Designing an antibody against a RelE/StbE family toxin

The target is a bacterial addiction module toxin of the RelE/StbE family. Its binding site combines loops and helical residues with part of the neighbouring strands.

Target sequence: MEVAFSKSFKKEFSKRIKSTPSEKEFWTKLEIFIADPFHQLLKTHKLSGKLKGLWSFSVEYDVRVIFYITKDKPKKAVFVDIGTHHEVY

Starting antibody Fv: VH: EVQLVQSGPEVKKPGASIKVSCRASGYTFTSYGITWVRQAPGQGLEWMGWIRPVDGYDNSAQKFQGRVTMTTDTSTSTAYMEVRSLRSDDTAVYYCARGDGGGGSSGRLDYWGQGTLVTVSS VL: DIVMTQSPLSLPVTLGQPASISCRSSRGLKKVAGLLPLNWFQQRPGQSPRRLIHNASNRASGVPDRFSGSGSRTDFTLKISRVEAEDVGVYYCMQDYSETGTFGQGTKVEIK

In silico complex, binder last:
Amino acid sequence: MEVAFSKSFKKEFSKRIKSTPSEKEFWTKLEIFIADPFHQLLKTHKLSGKLKGLWSFSVEYDVRVIFYITKDKPKKAVFVDIGTHHEVY
Amino acid sequence: EVQLVQSGPEVKKPGASIKVSCRASGYTFTSYGITWVRQAPGQGLEWMGWIRPVDGYDNSAQKFQGRVTMTTDTSTSTAYMEVRSLRSDDTAVYYCARGDGGGGSSGRLDYWGQGTLVTVSS
Amino acid sequence: DIVMTQSPLSLPVTLGQPASISCRSSRGLKKVAGLLPLNWFQQRPGQSPRRLIHNASNRASGVPDRFSGSGSRTDFTLKISRVEAEDVGVYYCMQDYSETGTFGQGTKVEIK
Repeated sequence: MEVAFSKSFKKEFSKRIKSTPSEKEFWTKLEIFIADPFHQLLKTHKLSGKLKGLWSFSVEYDVRVIFYITKDKPKKAVFVDIGTHHEVY
Repeated sequence: EVQLVQSGPEVKKPGASIKVSCRASGYTFTSYGITWVRQAPGQGLEWMGWIRPVDGYDNSAQKFQGRVTMTTDTSTSTAYMEVRSLRSDDTAVYYCARGDGGGGSSGRLDYWGQGTLVTVSS
Repeated sequence: DIVMTQSPLSLPVTLGQPASISCRSSRGLKKVAGLLPLNWFQQRPGQSPRRLIHNASNRASGVPDRFSGSGSRTDFTLKISRVEAEDVGVYYCMQDYSETGTFGQGTKVEIK
């Protein structure tokens, strides 16, 4: 899976994740995601409500990435947010 | 007991399409992915693609992208796989198989259907 | 795509003797959650495939303990410690590291 970081993702990553223990876990999960975005460890699922059309995957307890998948060929995942449940939902 | 029962054999002409069904029973259909695998006569297994019944996400091997459509009907616990623009080298036995809910999404394939022979001849 | 290469492609074996099948991947298959994403399947003549091994070394339910799997990264092995008549068939390795899986070419085991 090809991955792109949006401007909003980069902003929130720098604010919430960079230089915290979650950063190392994020890079670990990103490697898994690139190989297989739906690996069972990631607990990837489709979102509803105001986030309809978006997906989330788990970095660690209570920390998630919010993303969408393009309809292009090949498919791309665009990361749009990262943080705790309260921060991203 | 978990079972995957597939539709019967079919003969098609080149350029036609084929839709193979796979009816699941004995488990919660939306909890497990369905993978499609084919085997040409005298040849090995070829991984085609997979679908998540829970949300309808699917993906396929690059070779099949643009020609294969995978769908599910959760009300009947049935998965479908359609191959369009058939060629003679699409002659194969087509299998559905269930991922076991662990590991990677391309699946550890714990239960298999009986196979569906599709013959493409001019 | 990750290419899986099996060796040998044909394996005649005397009953009661060991058999060994090699599977090599074109890329290192890294552990995911401590589990190796490599599987083995058996297809008896005229039958659907069945799972023998998952996570490189874990036997599926009902698989006899004469079957064992090992390996890591690019090199994996399926062993049958003592071949029985019912073991005739074709054996496939498969990677589930990528979202899109791939099978090896298969190894045909026959009694000679």

Antibody residues carry H: or L: for the heavy or light chain and are numbered sequentially along each. Target residues have no prefix. At the start, CDR-H2 gathers around F38, CDR-H3 reaches D36 and Q40, and the light chain covers I32, A35, H39 and L41. All structures and binding effects here are computed, not measured at the bench. Each design modifies the incumbent, the best design so far.

1. Problem: H:G103 and L:E99 form backbone hydrogen bonds with Q40 and A35 respectively, and L:E99 also rests against D36 and P37. Are H:G103L and L:E99I likely to make the binder stickier? Solution: No, it is predicted to be far less sticky, and the incumbent stays. No reliable complex emerges. Branched side chains may disturb the loop shapes behind those bonds.

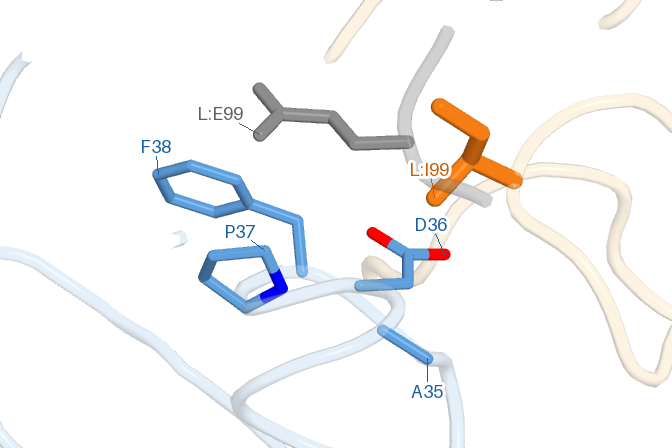
L:E99I is shown beside A35, D36 and P37, with the old side chain gray, the new one orange and target residues blue. Here and below, any dashes link polar atoms that lie close in one sampled model; the text counts only contacts that most of the models share.

2. Problem: H:Y57 touches F38, W55 and I69, H:S105 hydrogen-bonds to D36 and touches F38, and L:V32 meets I32 and H39. How do H:Y57F, H:S105H and L:V32Y affect the favourability of binding? Solution: Computed favourability drops sharply, so none is kept. The binding geometry becomes uncertain, perhaps because two small residues give way to rings.

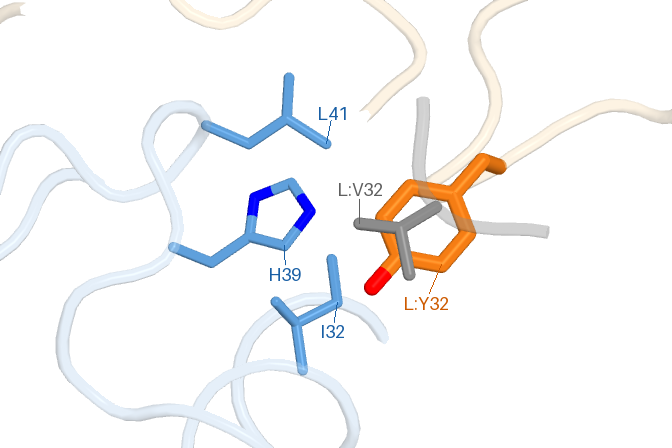
L:V32Y appears with I32, H39 and L41.

3. Problem: H:Y57 lies on the F38, W55 and I69 patch, and L:V32 against I32 and H39. Do H:Y57E and L:V32W reduce the binder's hold? Solution: Yes, the predicted hold is greatly reduced, and the incumbent stands. The antibody has no dependable placement. Putting a charge on that hydrophobic patch could be costly, as could tryptophan's bulk.

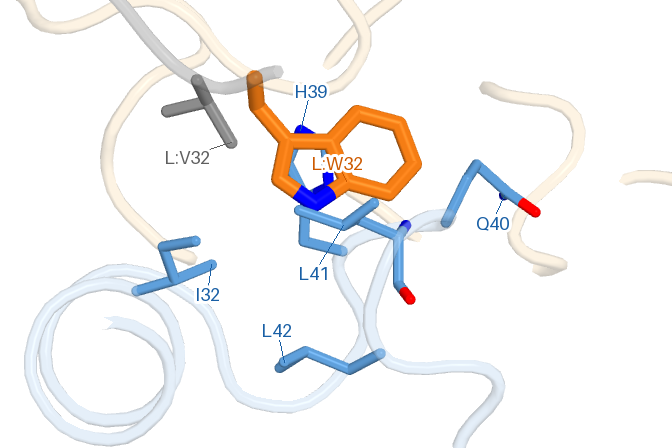
L:V32W is overlaid on the earlier pose near I32, H39 and L41.

4. Problem: H:G103 bonds to Q40, H:G104 grazes D36 and H39, H:S105 engages D36 and F38, and L:V32 contacts I32 and H39. How do H:G103S, H:G104S, H:S105T and L:V32I change affinity? Solution: They lower predicted affinity greatly and are dropped. There is no trustworthy structure to inspect, but three adjacent substitutions may reshape the glycine-rich CDR-H3.

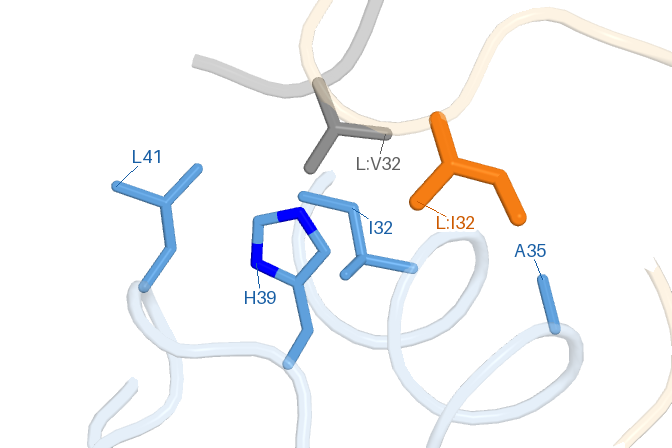
L:V32I is drawn with I32, A35, H39 and L41.

5. Problem: H:G104 brushes D36 and H39, L:A33 touches L41, and L:L35 has no consistent partner. Do H:G104S, L:A33P and L:L35Q strengthen the hold? Solution: Yes, modelled binding strengthens, and this becomes the incumbent. L:Q35 hydrogen-bonds to H39, H:S104 only grazes D36, and L:P33 makes no lasting contact. L:V32 trades H39 for L41, while L:E99 loses its packing against D36. Offering the target histidine a polar amide plausibly helps, though the three changes cannot be separated.

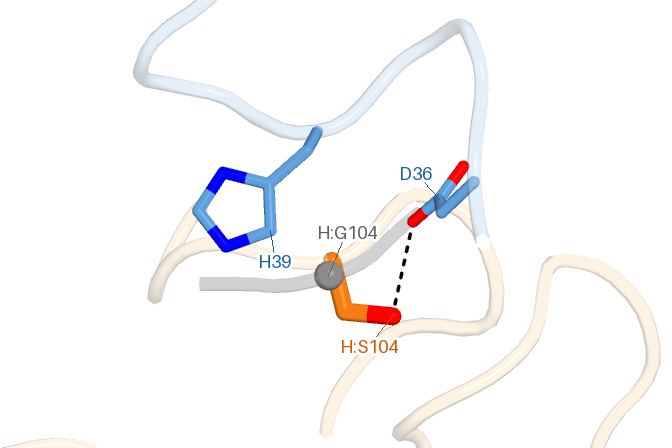
H:G104S is shown near D36 and H39.

6. Problem: H:Y57 now touches K75 as well as F38, W55 and I69, while H:S104 skims D36. Is the variant with H:Y57Q and H:S104K going to bind worse? Solution: Yes, far worse in the prediction, so both are discarded. No convincing bound arrangement appears. Glutamine probably cannot replace the broad packing face of an aromatic ring.

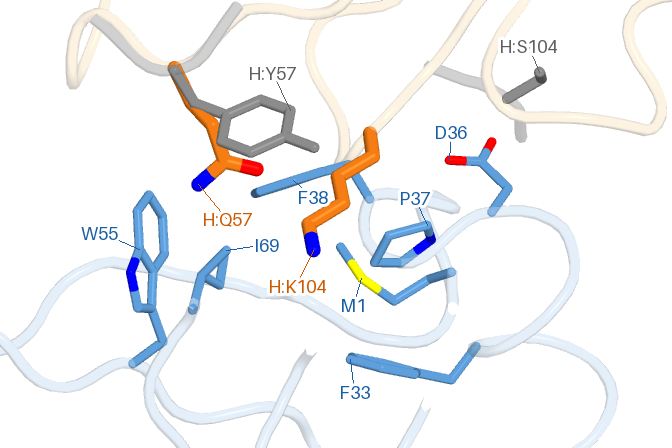
H:Y57Q and H:S104K are overlaid on the earlier pose with D36, F38, W55 and I69.

7. Problem: H:D55 lies against K46 and W55, H:Y57 covers its patch, H:G103 now lacks a regular contact, and L:Y97 touches A35. Are H:D55S, H:Y57F, H:G103Y and L:Y97F likely to make the binder stickier? Solution: No, it is expected to be much less sticky, and the incumbent remains. With the complex unresolved, lost hydroxyls, lost charge and a crowded CDR-H3 are all possible causes.

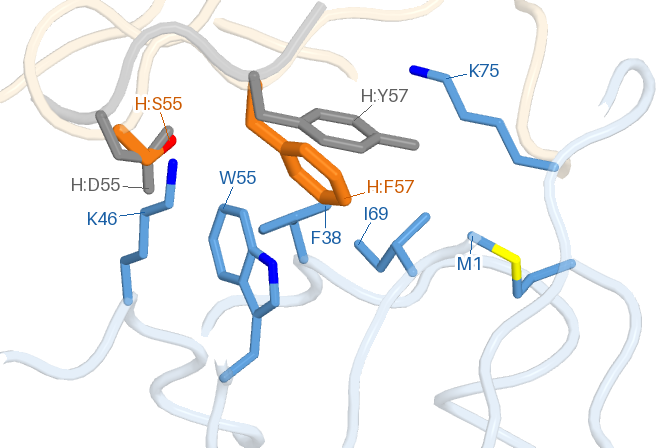
H:Y57F and H:D55S are overlaid on the earlier pose with F38, K46, W55 and I69.

8. Problem: H:S31 and L:K30 have no stable target contact, H:S104 grazes D36, and L:K31 leans on H39. How do H:S31D, H:S104H, L:K30R and L:K31S affect the favourability of binding? Solution: Computed favourability goes up, and all four carry forward. H:H104 gains a hydrogen bond to D36 as H:S105 loses one. H:D31 and L:R30 stay unengaged, and L:S31 only brushes H39. The benefit may come from added packing elsewhere: H:N59 on K75, L:V32 on H39 and L:E99 on D36.

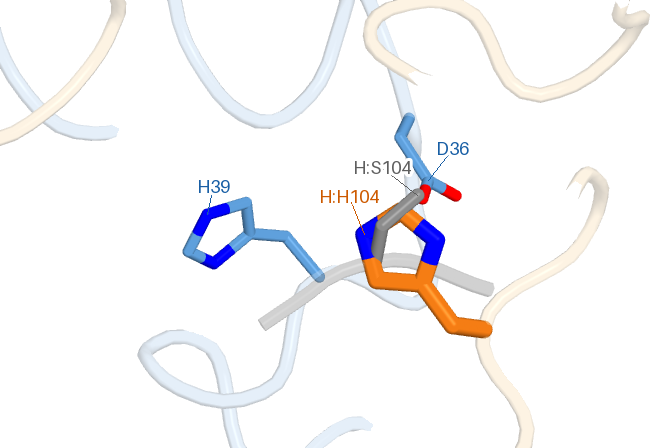
H:S104H appears beside D36 and H39.

9. Problem: H:R52 and H:Y57 both press on F38, with the tyrosine also reaching W55, I69 and K75. Do H:R52S and H:Y57H loosen the hold? Solution: Yes, the modelled hold is far weaker, and neither is retained. The antibody cannot be placed reliably. These smaller polar residues probably leave F38 poorly covered.

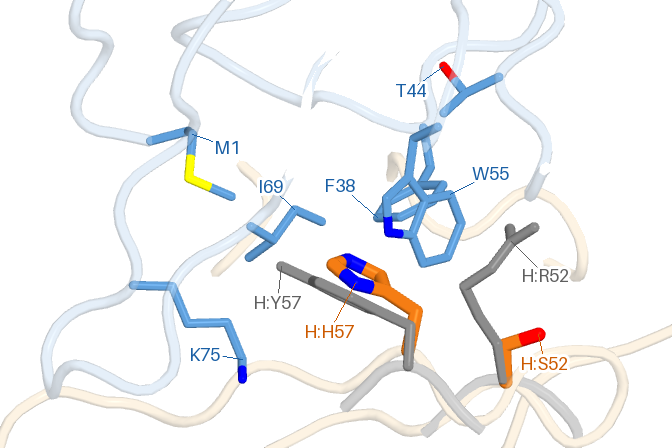
H:Y57H and H:R52S are overlaid on the earlier pose with F38, T44, W55 and I69.

10. Problem: H:H104 hydrogen-bonds to D36, while L:T100 in CDR-L3 makes no persistent contact. How do H:H104S and L:T100I change affinity? Solution: They raise predicted affinity, giving a new incumbent. Neither new residue steadily touches the target, and H:D58 loses its backbone bond to K75, so the contacts do not explain the gain. The histidine's bond appears dispensable here.

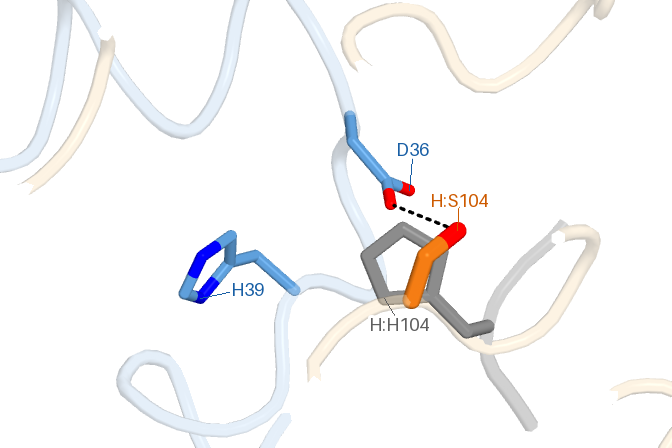
H:H104S is drawn with D36 and H39.

11. Problem: H:D55 meets K46 and W55, L:V32 sits against I32 and L41, and L:Y97 rests on A35. Do H:D55Y, L:V32W and L:Y97N strengthen binding? Solution: No, predicted binding gets much weaker, and the incumbent stays. No credible complex results. Tryptophan may be too large for the valine's place, while asparagine offers A35 less nonpolar surface.

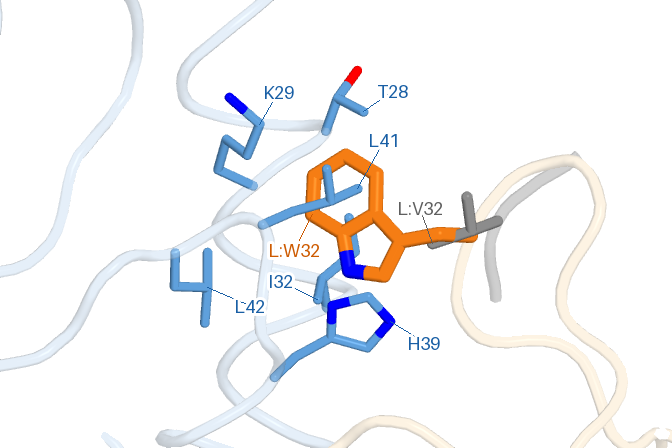
L:V32W is overlaid on the earlier pose among K29, I32, H39 and L41.

12. Problem: H:R52 touches F38, H:D55 touches K46 and W55, H:G101 skims Q40, and L:E99 engages A35, D36 and P37. Is the variant with H:R52L, H:D55I, H:G101H and L:E99N going to bind worse? Solution: Yes, it is computed to be far worse and is set aside. Its position on the target is unclear. Replacing three charged interface residues may upset both fit and electrostatics.

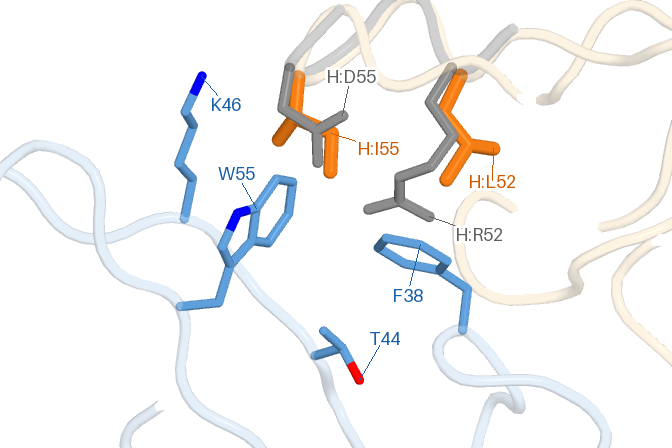
H:D55I and H:R52L are overlaid on the earlier pose with F38, K46 and W55.

13. Problem: H:D55 contacts K46 and W55, whereas H:S104 has no regular partner. Are H:D55N and H:S104T likely to make the binder stickier? Solution: No, it is predicted to be far less sticky, so both are dropped. H:N55 keeps W55 and makes a backbone hydrogen bond with K46, and H:T104 reaches Q40. However, H:Y57 loses W55 and L:V32 loses I32. That lost packing, or the missing negative charge near K46, may outweigh the additions.

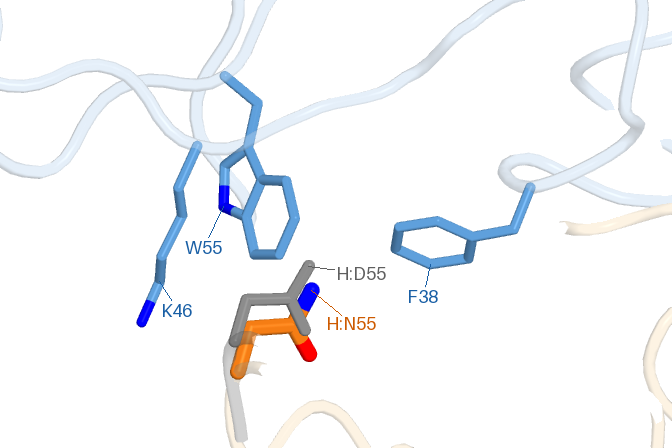
H:D55N is shown with F38, K46 and W55.

14. Problem: H:D55 and H:Y57 together cover F38, K46, W55, I69 and K75, H:G103 is unengaged, and L:S31 brushes I32 and H39. How do H:D55V, H:Y57I, H:G103H and L:S31L affect the favourability of binding? Solution: Modelled favourability falls steeply, leaving the incumbent in place. No clear binding mode emerges, suggesting that hydrophobicity alone cannot substitute for shape.

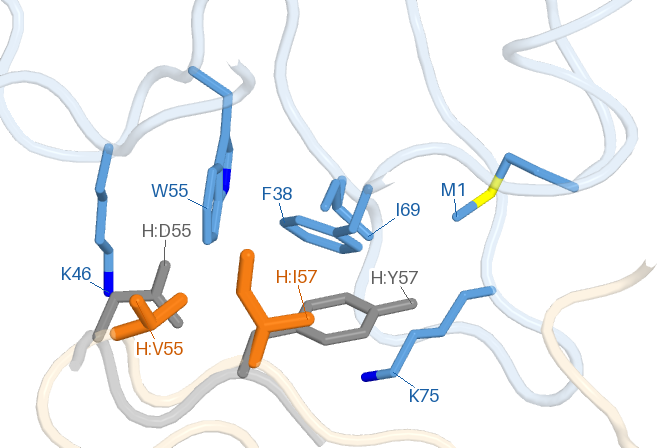
H:Y57I and H:D55V are overlaid on the earlier pose with F38, K46, W55 and I69.

15. Problem: H:Y57 spans F38, W55, I69 and K75, L:Q35 bonds to H39, and L:S98 grazes A35 and D36. Do H:Y57W, L:Q35I and L:S98D reduce the hold? Solution: Yes, the predicted hold is much reduced, and none is kept. H:W57 retains the tyrosine's partners and adds M1, but L:I35 only skims H39, and L:D98 still just grazes A35 and D36. The lost hydrogen bond or repulsion from D36 could be responsible.

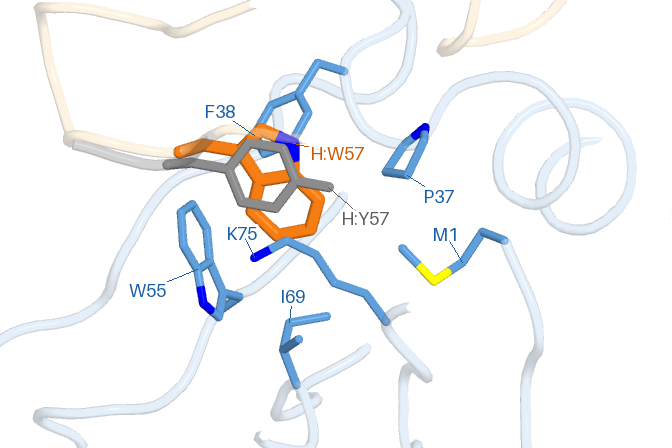
H:Y57W appears with M1, F38, W55, I69 and K75.

The best overall is design 10, predicted to bind far better than the start, with a confidently modelled interface. It carries H:S31D, H:G104S, L:K30R, L:K31S, L:A33P, L:L35Q and L:T100I.

Final sequence: VH: EVQLVQSGPEVKKPGASIKVSCRASGYTFTDYGITWVRQAPGQGLEWMGWIRPVDGYDNSAQKFQGRVTMTTDTSTSTAYMEVRSLRSDDTAVYYCARGDGGGSSSGRLDYWGQGTLVTVSS VL: DIVMTQSPLSLPVTLGQPASISCRSSRGLRSVPGQLPLNWFQQRPGQSPRRLIHNASNRASGVPDRFSGSGSRTDFTLKISRVEAEDVGVYYCMQDYSEIGTFGQGTKVEIK

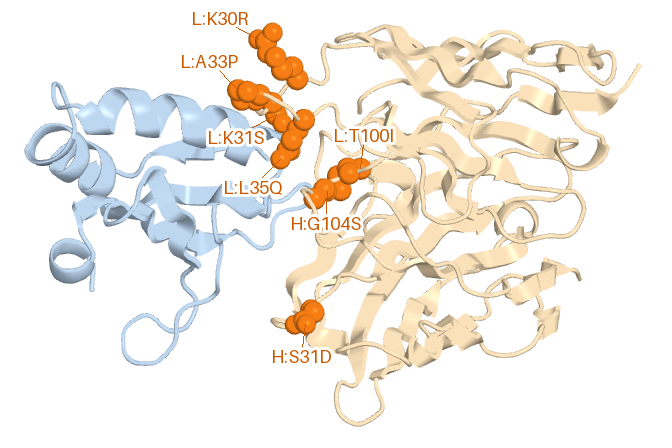
The final complex shows the target in pale blue, the binder in pale orange and side chains that differ from the start as orange spheres.

What does this target want? The predictions favour surrounding F38 with the large side chains of H:W50, H:R52 and H:Y57, the tyrosine extending across W55, I69 and K75. Acidic H:D55 sits by K46, while H:N59 and H:Q65 meet K75 and K73. On the light chain, they favour compact, hydrophobic L:V32 against I32 and L41, a hydrogen-bonding L:Q35 for H39, aromatic L:Y97 on A35, and the L:E99 backbone bonded to A35.

The predicted gains come from altering peripheral positions while preserving this core. Designs that replace H:R52, H:D55 or H:Y57, or enlarge H:G103 or L:V32, all fare far worse. Each includes other changes, so individual blame is uncertain, but the predictions favour leaving those residues alone.